# Mutating a nanobody against an anti-sigma factor antagonist

The surface this nanobody covers is a largely helical patch, mixing hydrophobic and small polar side chains, on an anti-sigma factor antagonist from unclassified Acidobacteriota. All structures and binding effects here are computed, not measured.

Target: MKIDVRVRGGVQILDVEGKITIGRGDVALREAVQQQLAGGATRLLINLKDVSTIDSSGVGELVSAYTTVTNRGGKLKLVNLPPKVNDILQITQLITVFETFNDEEEAIGSF

Starting nanobody: DVQLVESGGGLVQPGGSLRLSCAASESSLSNDLVAWYRQGPGEQRELVAVILSSSGAAYADSVKGRFTISRDNAKNMVYLLMSNLRPEDTAVYYCNRILRDPWGQGTQVTVSS

Predicted starting complex, target first:
Amino acid sequence: MKIDVRVRGGVQILDVEGKITIGRGDVALREAVQQQLAGGATRLLINLKDVSTIDSSGVGELVSAYTTVTNRGGKLKLVNLPPKVNDILQITQLITVFETFNDEEEAIGSF
Amino acid sequence: DVQLVESGGGLVQPGGSLRLSCAASESSLSNDLVAWYRQGPGEQRELVAVILSSSGAAYADSVKGRFTISRDNAKNMVYLLMSNLRPEDTAVYYCNRILRDPWGQGTQVTVSS
């Protein structure tokens, strides 16, 4: 799994590619979010366009990232959920926890 | 694996409080993503609250400010403290490790005047 960071309009955009699964995938996501917060970021957007799959550990890391950012007074949002990721968040009903978008410009403007 | 066991339900008047318990017998709940769901009469099961390994919690809008999810790692328990209960909170409540556990029997909460 690979994560690249872009900054647009004061929003840190994490471009995630690959699998958010137990092992390297979930750890990589956790570390990337923590690095942004340590650098002072308060507005994070997770771009999931190139995520192929997610398991329970990956879902846990998304929720953990959300609450960590929120507890520090920031905001974390999701954009471009692939059908498989969207289906998992719908069936678990964790979709109700996140603010999600299908367009990056719309997501950035919502901060 | 063995589902989590829910307890602590009962009959309570509107405005009252209850604390539900969620127990695991053999596996540690530490660092697990544990959630409470509920299913009212004739309704679909819905998410109520979720607790994270980092001591954070998230809630459905319908219960924010009234319910508190917590964990006690020493007792291997997750709790749902329900306050200011309303008739629409009447449901069978289930706790679950998200995407991992089968559903248990649940615990009935009935809020009635």

Numbering is sequential along each chain, not by an antibody scheme. Mutated residues belong to the binder, and the residues they touch belong to the target. Each mutant is built on and compared with the current lead, initially the starting nanobody, and its mutations carry forward only if it takes the lead.

## 1. Leu33His and Ala57Arg

Q: Leu33 in CDR1 rests on target Val59 and Val63; Ala57 in CDR2 grazes Thr67. Is predicted binding diminished in this mutant?

A: Yes, diminished. His33 touches Gly60 instead of the valines, while Arg57 still only grazes Thr67. A polar ring probably suits those hydrophobic valines less than leucine does.

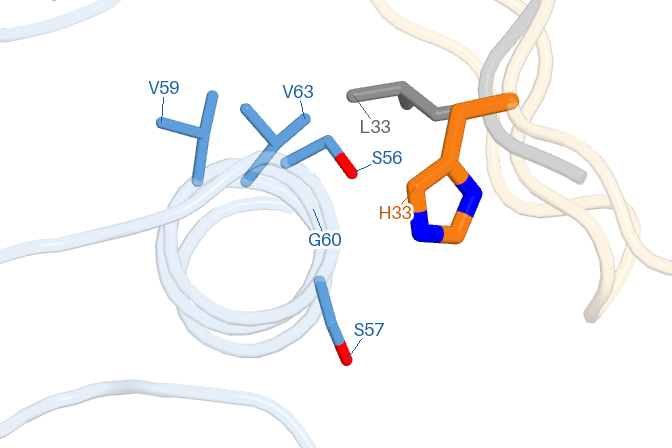
Leu33His near target Val59, Gly60 and Val63, with the old side chain gray, the new one orange and target residues blue. Dashes in these pictures mark polar contacts in a single prediction; a bond that most other predictions lack is treated as absent in the text.

## 2. Leu52Thr and Leu99Met

Q: Leu52 in CDR2 contacts target Val63, Ser64 and Thr67; Leu99 in CDR3 contacts Ser56 and Thr92. Do these mutations strengthen or weaken the modelled complex?

A: They strengthen it greatly, and the mutant becomes the current lead. Thr52 keeps Val63 and Ser64, while Met99 reaches Asp55, Ser56, Val59 and Ile88. Binder Leu33 gains Gly60, and binder Val50 gains Leu94. Compact threonine and flexible methionine may together allow closer seating.

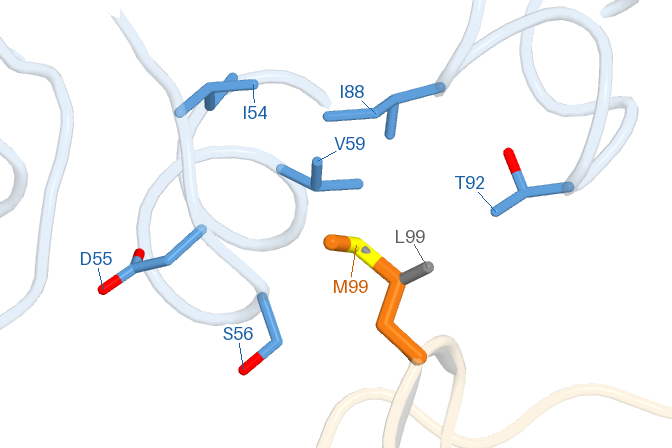
Leu99Met beside target Asp55, Ser56, Val59, Ile88 and Thr92.

## 3. Gly56Gln, Ala57Leu and Ile98Thr

Q: Binder Gly56 and Ala57 brush target Thr67; Ile98 in CDR3 lies against Thr92 and Leu94. Is any binding benefit predicted?

A: None; the set is a large liability. Gln56 meets Ser64 and hydrogen-bonds to Thr67, and Leu57 stays peripheral, but Thr98 loses Leu94. Contacts with Val59 and Val97 also disappear. Lost hydrophobic packing plausibly outweighs the new bond.

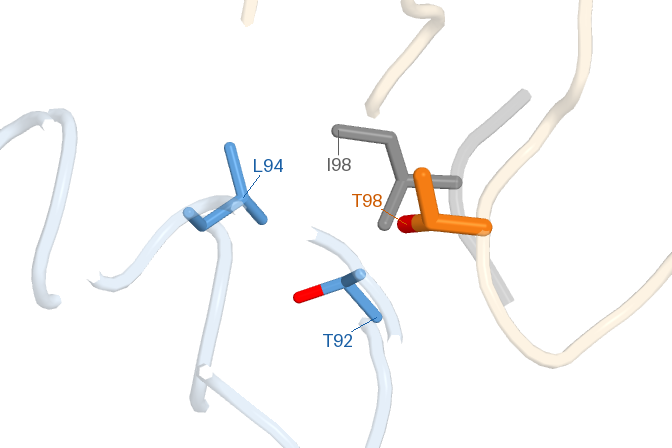
Ile98Thr beside target Thr92 and Leu94.

## 4. Leu33Phe, Thr52Ile and Ile98Pro

Q: Leu33 covers target Val59, Gly60 and Val63, Thr52 meets Val63 and Ser64, and Ile98 meets Thr92 and Leu94. Should we expect these mutations to improve binding?

A: No, expect a steep decline. Phe33 trades Val63 for Leu94, Ile52 keeps both partners, and Pro98 loses Leu94. Proline may also distort CDR3, though no mutation is isolated.

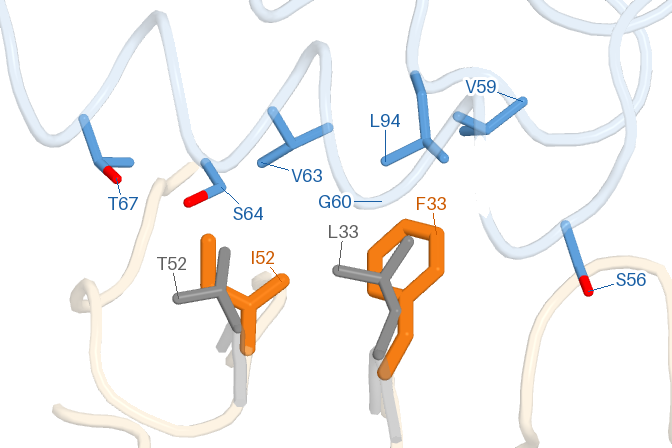
Leu33Phe and Thr52Ile near target Val59, Gly60, Val63, Ser64 and Leu94.

## 5. Val50Tyr, Ser54Thr and Met99Leu

Q: In CDR2, Val50 touches target Leu94 and Ser54 grazes Ser64; Met99 spans Asp55, Ser56, Val59 and Ile88. Is predicted binding up, down or flat?

A: Far down. Tyr50 leaves Leu94 for Val63 and a hydrogen bond to Thr67, Thr54 has no stable partner, and Leu99 touches Ser56, Ile88 and Thr92. Binder Leu47 also loses Leu94, suggesting that the bulky tyrosine shifts the interface.

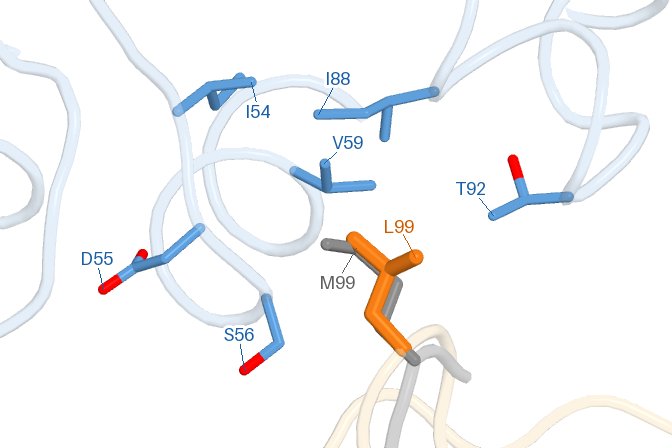
Met99Leu beside target Asp55, Ser56, Val59, Ile88 and Thr92.

## 6. Ala57Thr and Met99Tyr

Q: Ala57 skims target Thr67, and Met99 lies between Asp55, Ser56, Val59 and Ile88. Is this mutant predicted to bind worse than the current lead?

A: Yes, worse. Thr57 remains marginal. Tyr99 abandons methionine's partners for Ile91 and Thr92, hydrogen-bonding to the Ile91 backbone. The rigid ring probably cannot follow methionine's path.

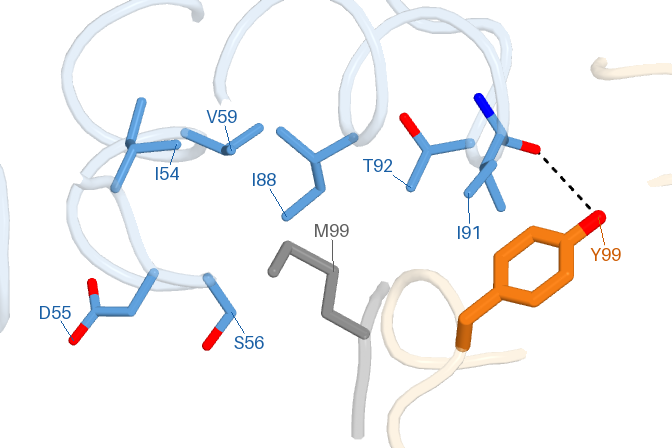
Met99Tyr near target Ser56, Val59, Ile88, Ile91 and Thr92.

## 7. Ile98Phe and Met99Ile

Q: Ile98 covers target Thr92 and Leu94, while Met99 extends to Asp55, Ser56, Val59 and Ile88. Is modelled binding diminished here?

A: Yes, severely. Phe98 retains only Thr92, Ile99 makes no lasting contact, and binder Leu33 loses Val59. Both replacements are hydrophobic, so shape seems to matter too.

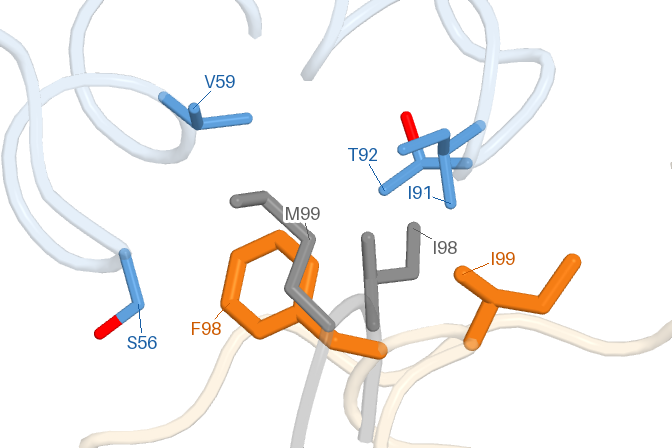
Met99Ile and Ile98Phe near target Ser56, Val59, Ile91 and Thr92, with the old binder laid onto the new pose.

## 8. Ala57Thr and Arg100Gln

Q: Ala57 brushes target Thr67, and Arg100 in CDR3 leans on Ser56. Does this pair strengthen or weaken the predicted complex?

A: It does neither, so the current lead stands. Thr57 and Gln100 only graze those same partners. Arginine's charge appears dispensable, and the tolerance of Thr57 points to Tyr99 as the likelier problem in mutant 6.

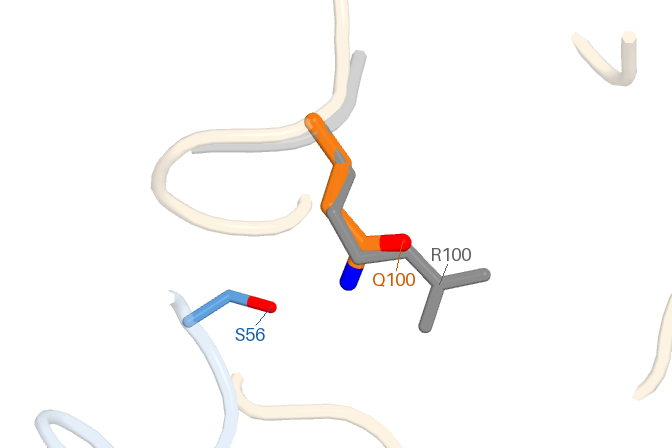
Arg100Gln beside target Ser56.

## 9. Gly56Leu and Ile98Asp

Q: Binder Gly56 skims target Thr67; Ile98 sits on Thr92 and Leu94. Is there any computed binding benefit?

A: None; the cost is large. Leu56 meets Ser64 and Thr67, but Asp98 leaves both partners and merely brushes target Ser56. Binder Leu33 loses Gly60 and Val63. A carboxylate is probably unwelcome against hydrophobic Leu94.

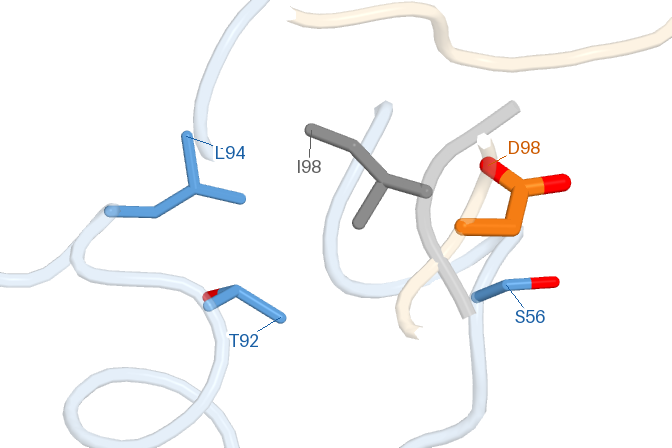
Ile98Asp near target Ser56, Thr92 and Leu94.

## 10. Thr52Tyr and Arg100Asn

Q: Thr52 sits against target Val63 and Ser64, and Arg100 against Ser56. If we introduce these mutations, should we expect improvement?

A: No, expect a sharp decline. The mutant cannot be placed reliably, so its contacts are unknown. Since position 100 tolerates glutamine, crowding by Tyr52 is the more plausible cause.

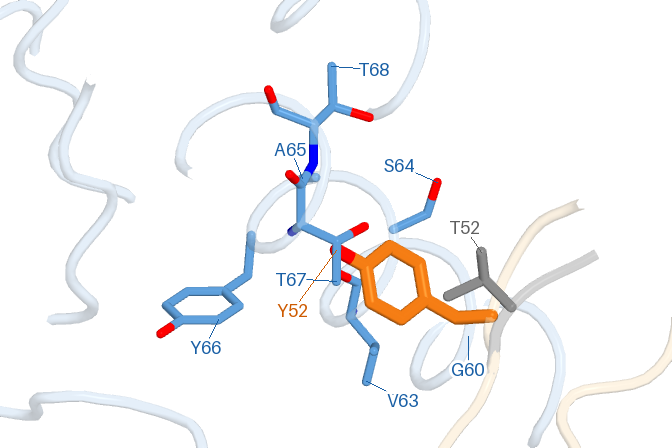
Thr52Tyr near target Val63, Ser64 and Thr67, with the mutant laid onto the earlier design's pose.

## 11. Leu33Ile, Thr52Tyr and Gly56Asn

Q: Leu33 contacts target Val59, Gly60 and Val63, Thr52 contacts Val63 and Ser64, and binder Gly56 grazes Thr67. Up, down or flat for predicted binding?

A: Steeply down. No trustworthy binding arrangement emerges, so contacts cannot explain it. Tyr52 is shared with mutant 10, which adds suspicion without isolating it.

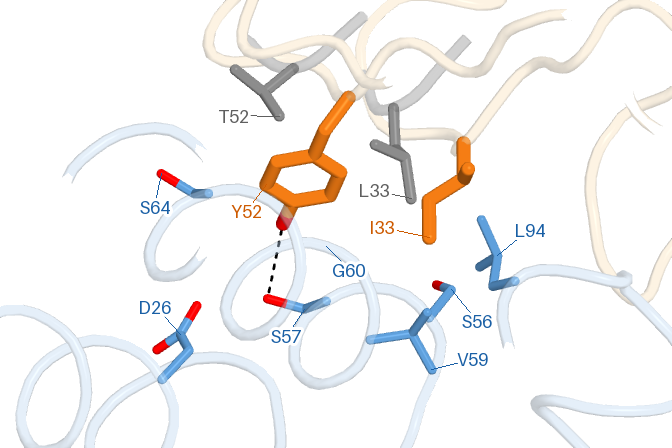
Thr52Tyr and Leu33Ile near target Val59, Gly60, Ser64 and Leu94.

## 12. Val50Pro and Arg100Leu

Q: Val50 rests on target Leu94, and Arg100 on Ser56. Is this mutant's predicted binding worse than the current lead's?

A: No, it is better, and the mutant takes the lead. Pro50 and Leu100 keep the same partners, so contacts do not explain the gain. Proline might stiffen the base of CDR2, but either mutation could be responsible.

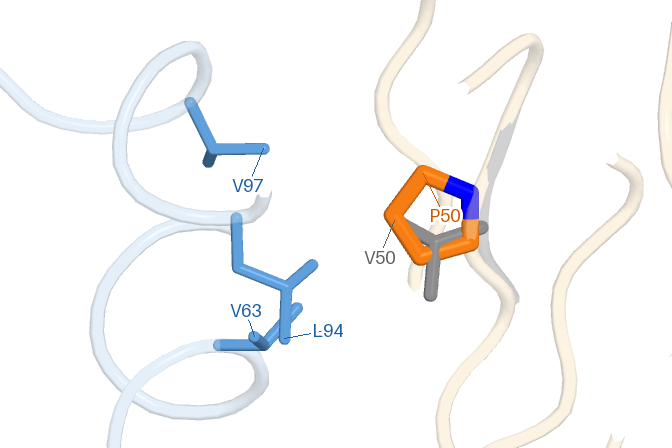
Val50Pro near target Val63, Leu94 and Val97.

## 13. Pro50Leu and Gly56Leu

Q: Pro50 touches target Leu94; binder Gly56 brushes Thr67. Is computed binding diminished?

A: Yes, greatly. Leu50 moves to Val63, and Leu56 reaches Thr67 and Asn71. Binder Leu33 loses Val59 and Gly60, and Ala58 loses Val97. Added bulk in CDR2 may lever the binder out of position.

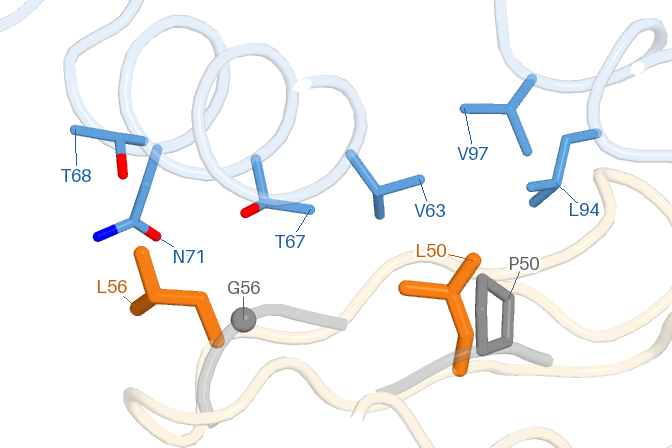
Pro50Leu and Gly56Leu near target Val63, Thr67, Asn71 and Leu94.

## 14. Thr52Leu and Met99Leu

Q: Thr52 meets target Val63 and Ser64; Met99 meets Asp55, Ser56, Val59 and Ile88. Do these mutations strengthen or weaken the modelled complex?

A: They weaken it greatly. Leu52 shifts to Gly60 and Glu61, while Leu99 gives up Asp55 and Val59 and picks up Thr92. Reversing mutant 2 supports the value of that pair, without separating its members.

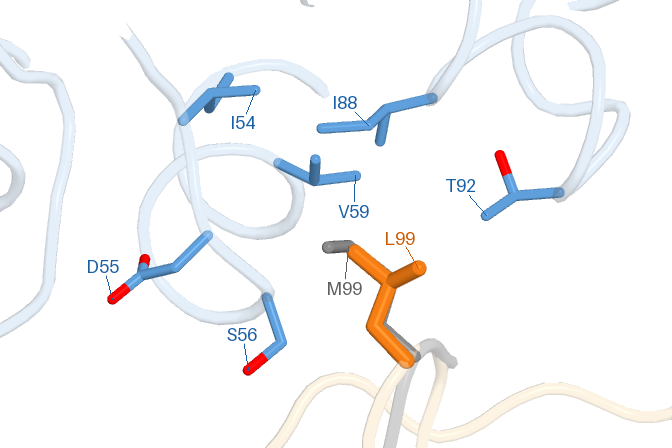
Met99Leu beside target Asp55, Ser56, Val59, Ile88 and Thr92.

## 15. Gly56Ala and Ala58Gly

Q: In CDR2, Gly56 skims target Thr67 and Ala58 touches Val97. Is any binding benefit predicted?

A: None; the pair is a major liability. The pose is too uncertain to assign contacts. Gly58 removes the methyl group facing Val97, and Ala56 may restrict a turn that needs glycine.

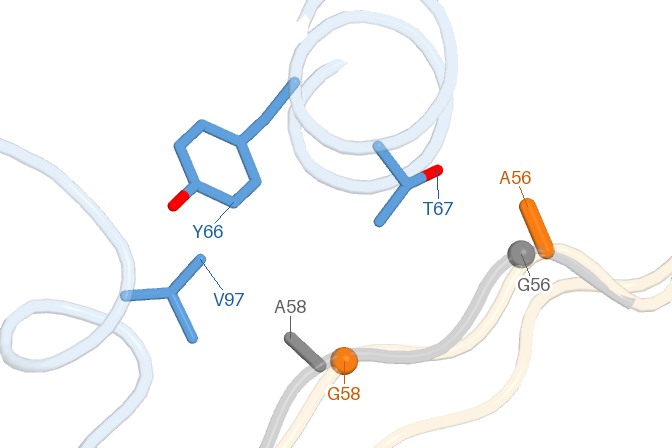
Ala58Gly and Gly56Ala near target Tyr66, Thr67 and Val97.

## 16. Leu33Phe, Gly56Tyr and Ile98Glu

Q: Leu33 covers target Val59, Gly60 and Val63, binder Gly56 grazes Thr67, and Ile98 covers Thr92 and Leu94. Should we expect better binding?

A: No, expect much worse. No dependable pose is found. Two bulky rings and a charge near Leu94 could each disrupt the fit.

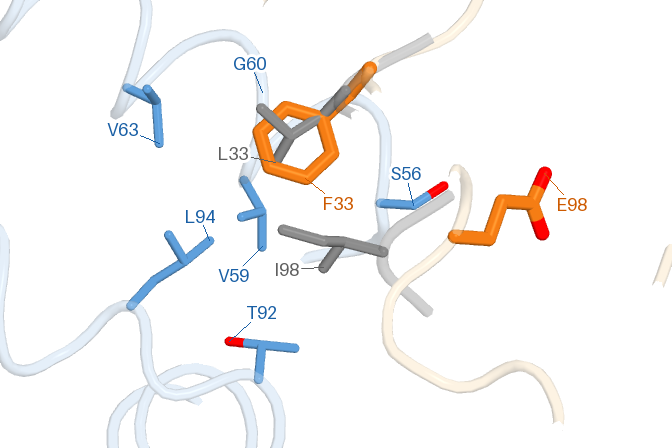
Leu33Phe and Ile98Glu near target Val59, Val63, Thr92 and Leu94.

## 17. Ser54Asp, Ala58Trp and Leu100His

Q: Binder Ser54 brushes target Ser64, Ala58 touches Val97, and Leu100 rests on Ser56. Does predicted binding go up, down or stay flat?

A: Up, and the mutant becomes the current lead. Asp54 hydrogen-bonds to Ser64, Trp58 spreads over Tyr66, Thr96 and Val97, and His100 adds a hydrogen bond to Ser56. Broader hydrophobic cover and partners for both serines may all contribute.

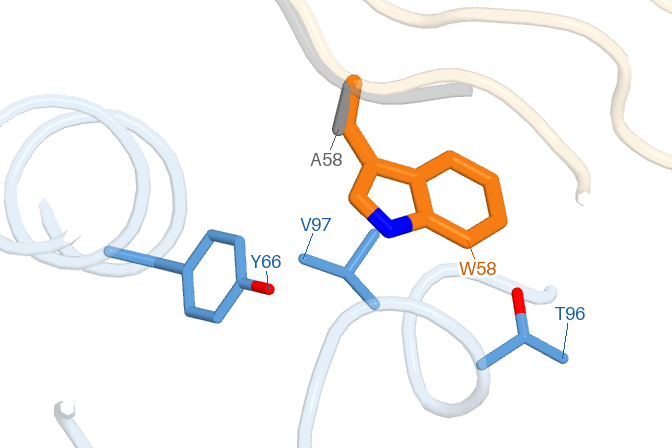
Ala58Trp beside target Tyr66, Thr96 and Val97.

## What this target wants

Mutant 17 is the best overall, with a confidently modelled interface and far better predicted binding than the start. It carries Val50Pro, Leu52Thr, Ser54Asp, Ala58Trp, Leu99Met and Arg100His.

Final nanobody: DVQLVESGGGLVQPGGSLRLSCAASESSLSNDLVAWYRQGPGEQRELVAPITSDSGAWYADSVKGRFTISRDNAKNMVYLLMSNLRPEDTAVYYCNRIMHDPWGQGTQVTVSS

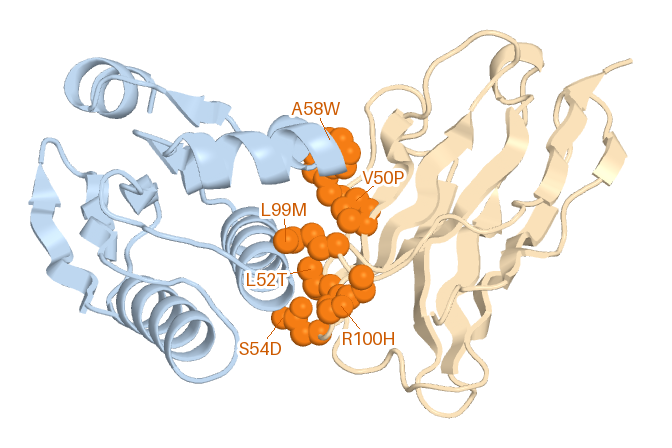
The final complex, with the target pale blue, the binder pale orange and side chains differing from the start as orange spheres.

The predictions favor an aliphatic core: binder Leu33 on target Val59, Gly60 and Val63, Ile98 on Thr92 and Leu94, and flexible Met99 reaching Asp55, Ser56 and Ile88. The binder's framework, never mutated, adds hydrogen bonds from Tyr37 to the Thr92 backbone and from the Arg45 and Leu47 backbones to Gln93.

In CDR2 they favor compact Pro50 against target Leu94, small Thr52 against Val63 and Ser64, and a large aromatic at 58 over Tyr66, Thr96 and Val97. Polar Asp54 and His100 suit target Ser64 and Ser56, though position 100 accepts varied side chains.

They disfavor bulk at binder positions 50 and 52, rings at 33, branched or aromatic residues at 99, and replacing Gly56 or Ile98. Because every mutant combines mutations, these preferences remain inferences.